The target is a semialdehyde dehydrogenase NAD-binding domain-containing protein, and the binder is a three-helix minibinder of 82 residues.

Target sequence: MKVALVGASGNAGSELLKELVSRGHSVTAIARDTSKIAAAKNVKIESVDANDKSALADALKGNDVVISALPFSKSDPELLLAAIKAAAVPRYLVVGGAASLYAPGTTQRLVDSGQIPEEWMPEVGGGVRFFDRLKQEGELNWTFLSPSMMFVPGDRTGTFRLGKDELLVAPDGNSSISFADYAIAMVDELEQPAHSRQRFTVGY

Starting binder: QTEAERKEMKKLMKKFKKFFEAQVKEMEKTADKKAKKMIKQAKKPYKVLKKRYKQGYENHYLIGPMFAITYLVMQIKKYQAQ

Predicted structure:
Amino acid sequence: MKVALVGASGNAGSELLKELVSRGHSVTAIARDTSKIAAAKNVKIESVDANDKSALADALKGNDVVISALPFSKSDPELLLAAIKAAAVPRYLVVGGAASLYAPGTTQRLVDSGQIPEEWMPEVGGGVRFFDRLKQEGELNWTFLSPSMMFVPGDRTGTFRLGKDELLVAPDGNSSISFADYAIAMVDELEQPAHSRQRFTVGY
Amino acid sequence: QTEAERKEMKKLMKKFKKFFEAQVKEMEKTADKKAKKMIKQAKKPYKVLKKRYKQGYENHYLIGPMFAITYLVMQIKKYQAQ
């Protein structure tokens, strides 16, 4: 498939790029600073500020799907959705946040389960608002993949669980997923859609 | 990531360290065997958070773990209140 990867130089974005390339996808790797993106035959590198709607739309054109791996404190869902629509790309996969997930066995979102310091709200609340905006999106075929609470470097094991709206917690009480295994789950969804216009989650 | 964002994250990491250490001290006062195990488990991701901060991880990869560790602290306190 032809994939536009926005935020390709970040920690999740770089593992997504690696996974996409290893599976033979053609990638337009989009980042503001592209100096650390490895050159490859099936990778087109574009230095674009994702907040420049017109430049972003131009870079997105001709792709089958957009994947975004941007910090929520530095991204505007209205601008991203508008750029994707202007590029006529019908499908959008989002590296999501965990705070809109329910606490296990409840219907209370993690963001609502305690006081969130104001300093955290640009990122934590931003991810919740991003997901809430996607739920109102009627045109794009979106999917929001929420990581577990700990989203960290780690091995590519291929062994993980999938869930819907509840936070995944391992028997030891930890909630985690490596960037590498997260990338497997995202590219699996890309290749075989099971969560069209839905959120799902991944964890050990 | 801007210099201002790095400076703000440095302040936040300092506040978070103070918060977490105070919470561990409080929870340990009345911890049974299960709570002590839960506290030990919460210390592991805190160590990883500190290491990632020193390695220069972008702010959005640090704030999520801070929230996650705070959630674990809340679960321990809920257990102790039973």
């Amino acid at each position: 498939m032809k994939v536009a990867l926005v935020g390709a130089s970040g920690n999740a974005g770089s593992e997504l790029l690696k996974e996409l390339v290893s599976r033979g996808h053609s990638v337009t790797a989009i980042a503001r600073d592209t100096s650390k993106i490895a050159a490859a035959k099936n990778v087109k590198i574009e230095s674009v500020d994702a907040n420049d709607k017109s430049a972003l739309a131009d870079a997105l054109k001709g792709n089958d799907v957009v994947i975004s791996a941007l910090p929520f404190s530095k991204s505007d869902p209205e601008l991203l959705l508008a750029a994707i629509k202007a590029a006529a790309v019908p499908r959008y996969l989002v590296v999501g946040g965990a705070a809109s997930l329910y606490a296990p066995g409840t219907t209370q979102r993690l963001v609502d389960s305690g006081q969130i310091p104001e300093e955290w709200m640009p990122e934590v609340g931003g991810g919740v608002r991003f997901f809430d905006r996607l739920k109102q999106e009627g045109e794009l075929n979106w999917t929001f993949l929420s990581p577990s609470m700990m989203f960290v470097p780690g091995d590519r094991t291929g062994t993980f669980r999938l869930g819907k709206d509840e936070l995944l917690v391992a028997p030891d009480g930890n909630s985690s997923i490596s960037f590498a295994d997260y990338a497997i789950a995202m590219v699996d969804e890309l290749e075989q859609p099971a969560h069209s216009r839905q959120r799902f989650t991944v964890g050990y | 990531q801007t210099e201002a964002e790095r400076k703000e994250m440095k302040k936040l990491m300092k506040k978070f360290k103070k918060f977490f250490e105070a919470q561990v001290k409080e929870m340990e006062k009345t911890a049974d065997k299960k709570a002590k195990k839960m506290i030990k488990q919460a210390k592991k991701p805190y160590k990883v958070l500190k290491k990632r901060y020193k390695q220069g991880y972008e702010n959005h990869y640090l704030i999520g773990p801070m929230f996650a560790i705070t959630y674990l602290v809340m679960q321990i306190k809920k257990y102790q209140a039973q």

The site has a hydrophobic patch formed by the target's Ala99, Leu110, Ile116, Trp120, Met149 and Met150, against which the binder lays its third helix. It also takes in Asn11, Pro153 and Phe179, along with the charged Lys74, Glu119 and Glu123. All structures are predicted, and each outcome comes from comparing computed interface scores rather than from measurement. Every trial modifies the template, meaning the best design so far.

## Trial 1: positions 52 and 67

Q: What do R52K and F67R do to the starting binder?

A: The variant is inferior by the score and is dropped. In the template, Arg52 in helix 2 rests on target Pro153, while Phe67 in helix 3 sits among target Ala99, Leu110, Ile116, Trp120 and Met149. The variant cannot be placed reliably, so its contacts are unknown. Burying a charge at 67 is a likely cost, though neither change is tested alone.

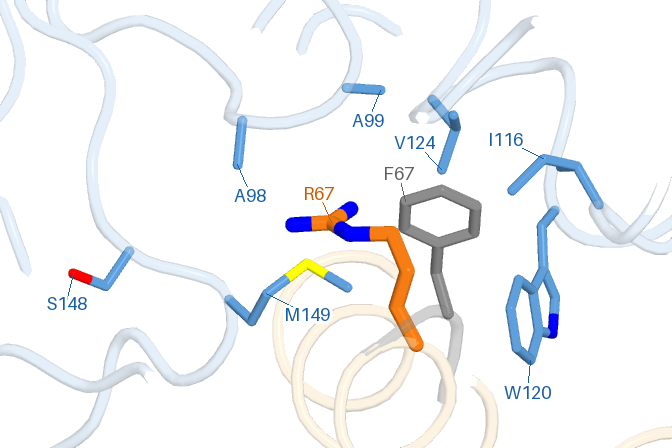
F67R near target Ala99, Ile116, Trp120 and Met149, with the old side chain gray, the new one orange and target residues blue. Each close-up shows one of several predicted models, with close polar atoms joined by dashes; the discussion ignores those that don't recur across predictions.

## Trial 2: positions 41, 58 and 64

Q: How does the binder fare with Q41G, E58T and G64F?

A: Predicted affinity decreases, and the template stays. Gln41 in helix 2 originally hydrogen-bonds to target Asn174, loop residue Glu58 has no consistent partner, and Gly64 in helix 3 grazes target Met149. No trustworthy bound arrangement emerges for the variant. A phenyl ring may not fit where glycine sits, but the other changes could contribute.

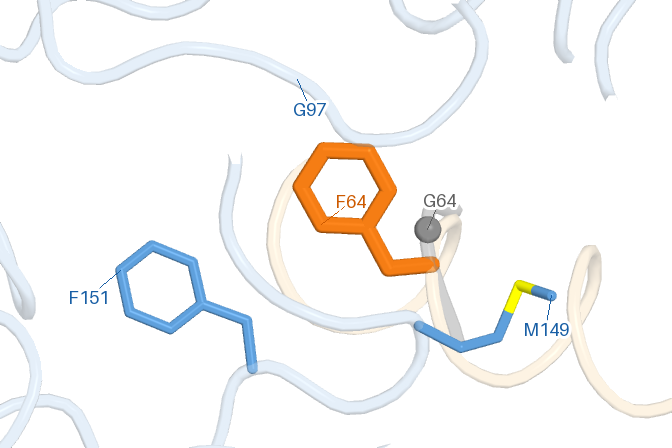
G64F beside target Gly97, Met149 and Phe151.

## Trial 3: positions 5 and 57

Q: What follows from E5D and Y57F?

A: This pair is far superior by the score and enters the template. Asp5 in helix 1 keeps the glutamate's salt bridge to target Lys74. In the loop, Phe57 retains tyrosine's contacts with target Asn11 and Pro153 and adds Phe179, which may suit a ring without a hydroxyl. Binder Tyr61 gains target Phe151 but loses its hydrogen bond to the Asn11 backbone, and binder Leu12 leaves target Trp120. Neither change can take sole credit.

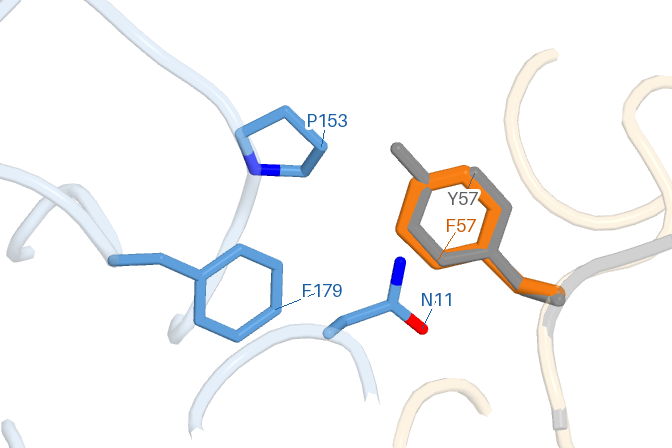
Y57F with target Asn11, Pro153 and Phe179.

## Trial 4: position 52

Q: What does R52L do on its own?

A: Predicted affinity increases greatly, and Leu52 is carried forward. Where arginine lies against target Pro153, leucine covers both Val152 and Pro153. A branched hydrocarbon probably matches this nonpolar surface better than a long, charged side chain. Meanwhile, binder Tyr61 trades target Phe151 for its earlier bond to the Asn11 backbone, and binder Thr70 eases away from target Trp120.

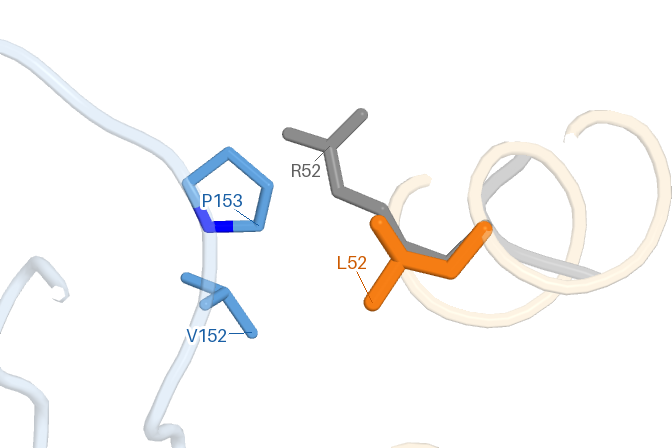
R52L next to target Val152 and Pro153.

## Trial 5: positions 45 and 57

Q: What happens when P45Q accompanies F57Y?

A: The score is about level, so neither is kept. Gln45 in helix 2 preserves proline's contact with target Met150, and both it and binder Gln41 gain hydrogen bonds to target Asn174. Tyr57 loses target Phe179, and binder Phe67 loses target Val124. These gains and losses may cancel.

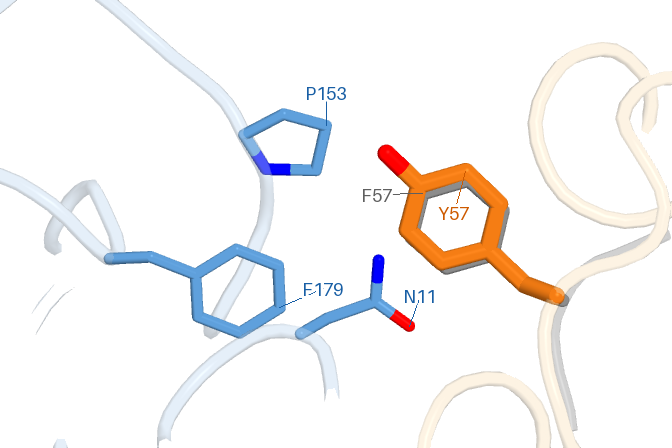
F57Y among target Asn11, Pro153 and Phe179.

## Trial 6: position 74

Q: How does M74Q compare with the template?

A: Predicted affinity is essentially unchanged, and Met74 stays. This helix 3 methionine only brushes target Ser113, and glutamine is similarly loose against Ser113 and Gly114. So marginal a contact probably makes little demand on side-chain polarity.

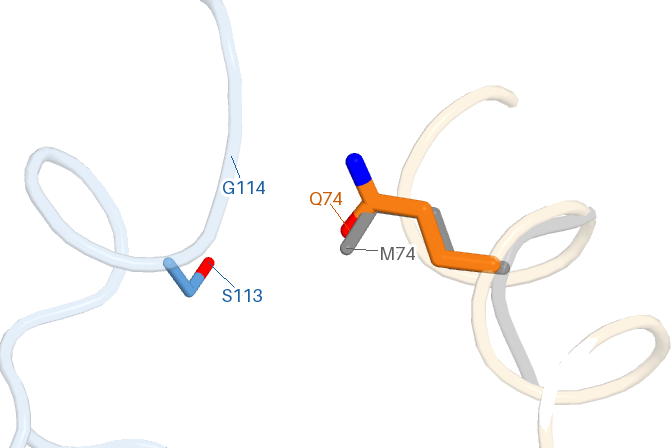
M74Q near target Ser113 and Gly114.

## Trial 7: positions 21, 60 and 70

Q: What is the effect of E21K, H60R and T70V?

A: Together they are inferior by the score and are set aside. His60 in helix 3 lies against target Pro71 and Glu123; arginine keeps both and hydrogen-bonds to the backbone of target Ala69 and Leu70. Binder Val70 meets target Trp120 more fully than threonine does, while position 21 in helix 1 has no stable target contact either way. Binder Phe67 loses target Val124, but the contacts do not clearly explain the decline.

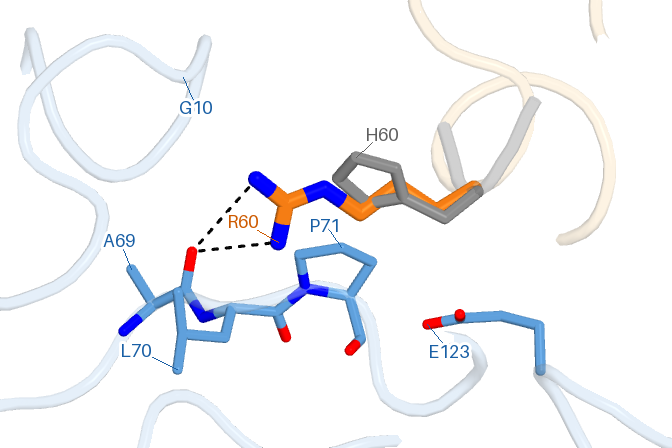
H60R with target Ala69, Leu70, Pro71 and Glu123.

## Trial 8: positions 41 and 74

Q: What comes of pairing Q41L with M74Q?

A: The variant roughly ties with the template, which is retained. Glutamine and leucine at 41 both just skim target Asp172. Gln74 extends methionine's faint contact with target Ser113 to Gly114 and Gln115, apparently too lightly to matter.

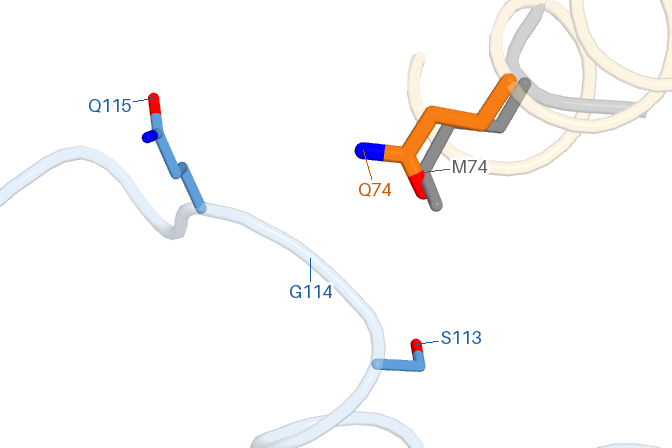
M74Q alongside target Ser113, Gly114 and Gln115.

## Trial 9: positions 45, 57 and 65

Q: How do P45Q, F57M and P65V perform together?

A: Predicted affinity increases, and all three join the template. Gln45 and Val65 contact target Met150, as the prolines they replace do. Met57 holds target Pro153 and Phe179 but releases Asn11. Binder Glu58 now reaches target Gly10 and hydrogen-bonds with Asn11, while binder Tyr61 loses its bonds to the backbone of target Asn11 and Ala12. Proline lacks the amide hydrogen that helices rely on, so replacing it may steady helices 2 and 3, though the rearranged loop contacts could also be responsible.

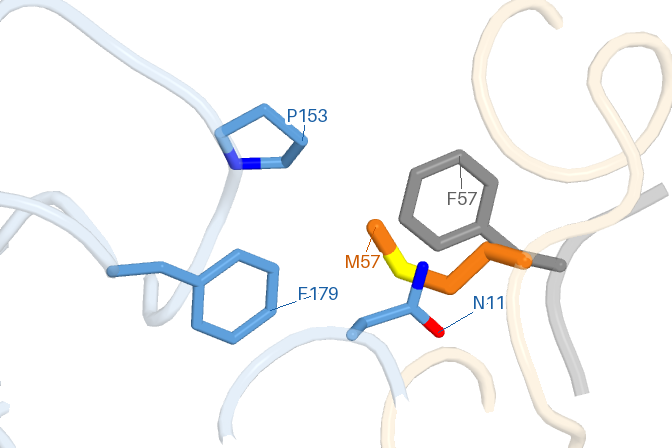
F57M beside target Asn11, Pro153 and Phe179.

## Trial 10: positions 60 and 68

Q: What do the smaller side chains of H60S and A68G bring?

A: The score hardly moves, and neither is adopted. Serine maintains histidine's contacts with target Pro71 and Glu123. Ala68 in helix 3 rests on target Met149 and Met150, whereas glycine scarcely reaches Met149. Both the imidazole ring and the methyl group seem dispensable in this combination.

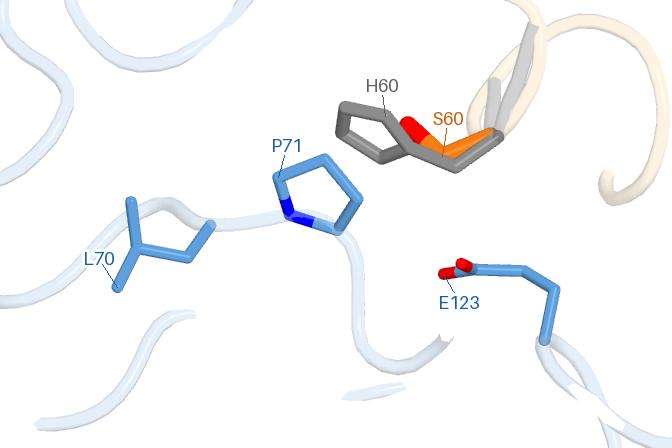
H60S near target Leu70, Pro71 and Glu123.

## Trial 11: positions 5 and 65

Q: Where do D5E and V65I leave the design?

A: Predicted affinity stays about the same, and the template stands. Either acid at 5 forms the salt bridge to target Lys74, suggesting some freedom in side-chain length. Ile65 keeps valine's contact with target Met150 and extends to Val152.

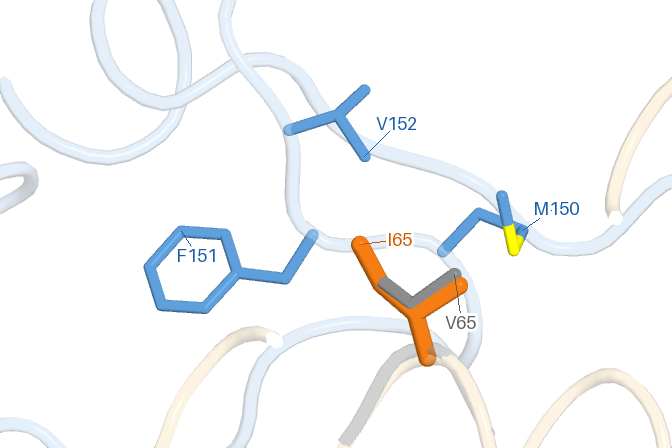
V65I with target Met150, Phe151 and Val152.

## Trial 12: position 65

Q: And what about V65I alone?

A: It is comparable by the score, so Val65 remains. The longer side chain again adds target Val152 to Met150 without evident benefit. Set beside the previous trial, this implies that D5E is also close to neutral here.

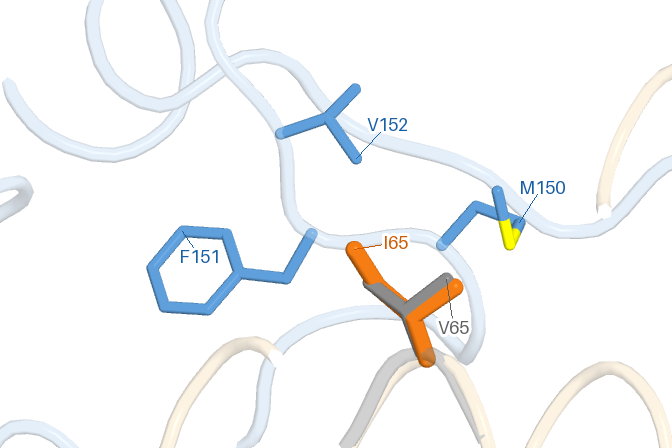
V65I against target Met150, Phe151 and Val152.

## Trial 13: positions 41, 57 and 73

Q: What results from Q41L, M57L and V73I?

A: There is no clear shift in predicted affinity, and none is carried forward. Leu41 exchanges glutamine's hydrogen bond to the target Asp172 backbone for packing against Gly173 and Asn174, and binder Gln45 gains a bond to Asn174. Leu57 keeps target Pro153 and Phe179 and adds Asn11, apparently a fair substitute for methionine. Neither residue at 73, in helix 3, steadily engages the target.

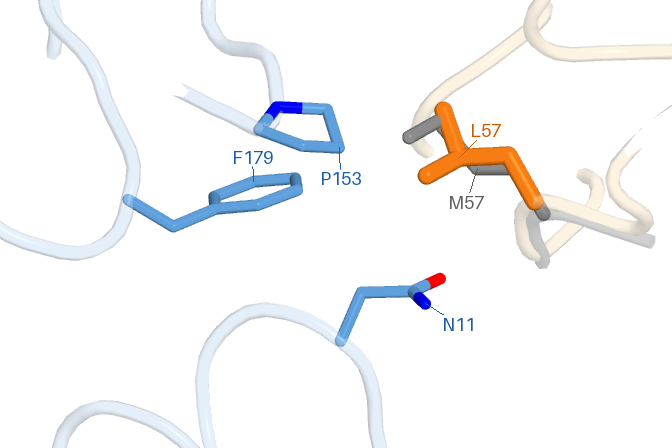
M57L among target Asn11, Pro153 and Phe179.

## Trial 14: position 41

Q: How does Q41L fare by itself?

A: The two designs score much alike, and Gln41 stays. Again the bond to target Asp172 gives way to contact with Gly173 and Asn174, while binder Gln45 bonds to Asn174. The new interactions may offset the lost one, or this position may simply contribute little.

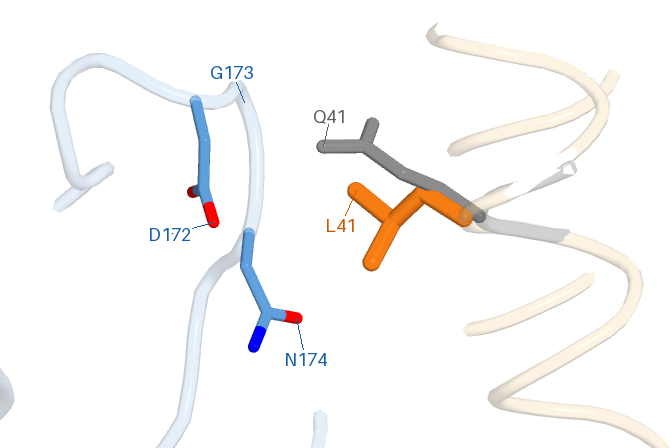
Q41L near target Asp172, Gly173 and Asn174.

## Trial 15: positions 67 and 68

Q: What happens with F67Y and A68K?

A: Predicted affinity decreases, so the template is kept. Tyr67 hydrogen-bonds to the backbone of target Leu110 and Val111 but gives up phenylalanine's packing against Leu110 and Trp120. Lys68 contacts target Met149 and Met150, as alanine does, while binder Gln45 loses Met150. Stripping water from a hydroxyl or a charge in this hydrophobic patch may cost more than the new bonds repay, though the two changes cannot be separated.

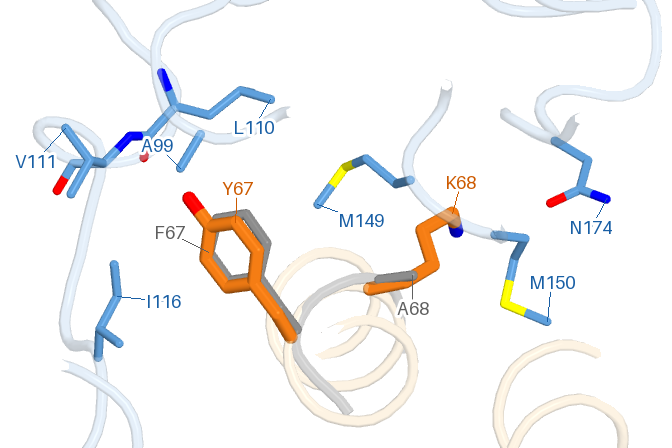
F67Y and A68K with target Leu110, Val111, Ile116, Met149 and Met150.

## The best design and what the target wants

The best design carries E5D, P45Q, R52L, Y57M and P65V. It is far superior to the start by the score, and its interface is predicted with confidence.

Final binder: QTEADRKEMKKLMKKFKKFFEAQVKEMEKTADKKAKKMIKQAKKQYKVLKKLYKQGMENHYLIGVMFAITYLVMQIKKYQAQ

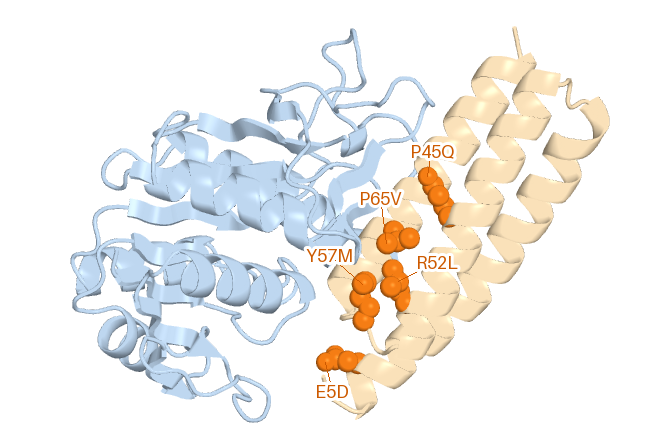
The whole final complex, with the target pale blue, the binder pale orange and side chains that differ from the start as orange spheres.

The predictions favor a largely hydrophobic face on binder helix 3. Phe67 occupies the target pocket lined by Ala99, Leu110, Ile116, Trp120, Val124 and Met149, with binder Tyr71 alongside. Binder Phe16, Ile63, Met66 and Thr70 gather around target Trp120, and binder Tyr61 reaches target Phe151 and Phe179. An acid at binder position 5 and lysine at 15 pair with target Lys74 and Glu119.

The clearest single preference is leucine over arginine at 52, facing target Val152 and Pro153. A nonpolar residue at 57 that reaches target Phe179, and replacements for the prolines at 45 and 65, also appear favorable, though only tested in combinations. Positions 41 and 74 tolerate the polar and nonpolar swaps Q41L and M74Q, and 65 accepts valine or isoleucine.

With the same caution about combined changes, the predictions discourage polar or charged groups at 67 and 68, bulk at 64 and possibly arginine at 60. Extra contacts or hydrogen bonds do not by themselves ensure higher predicted affinity.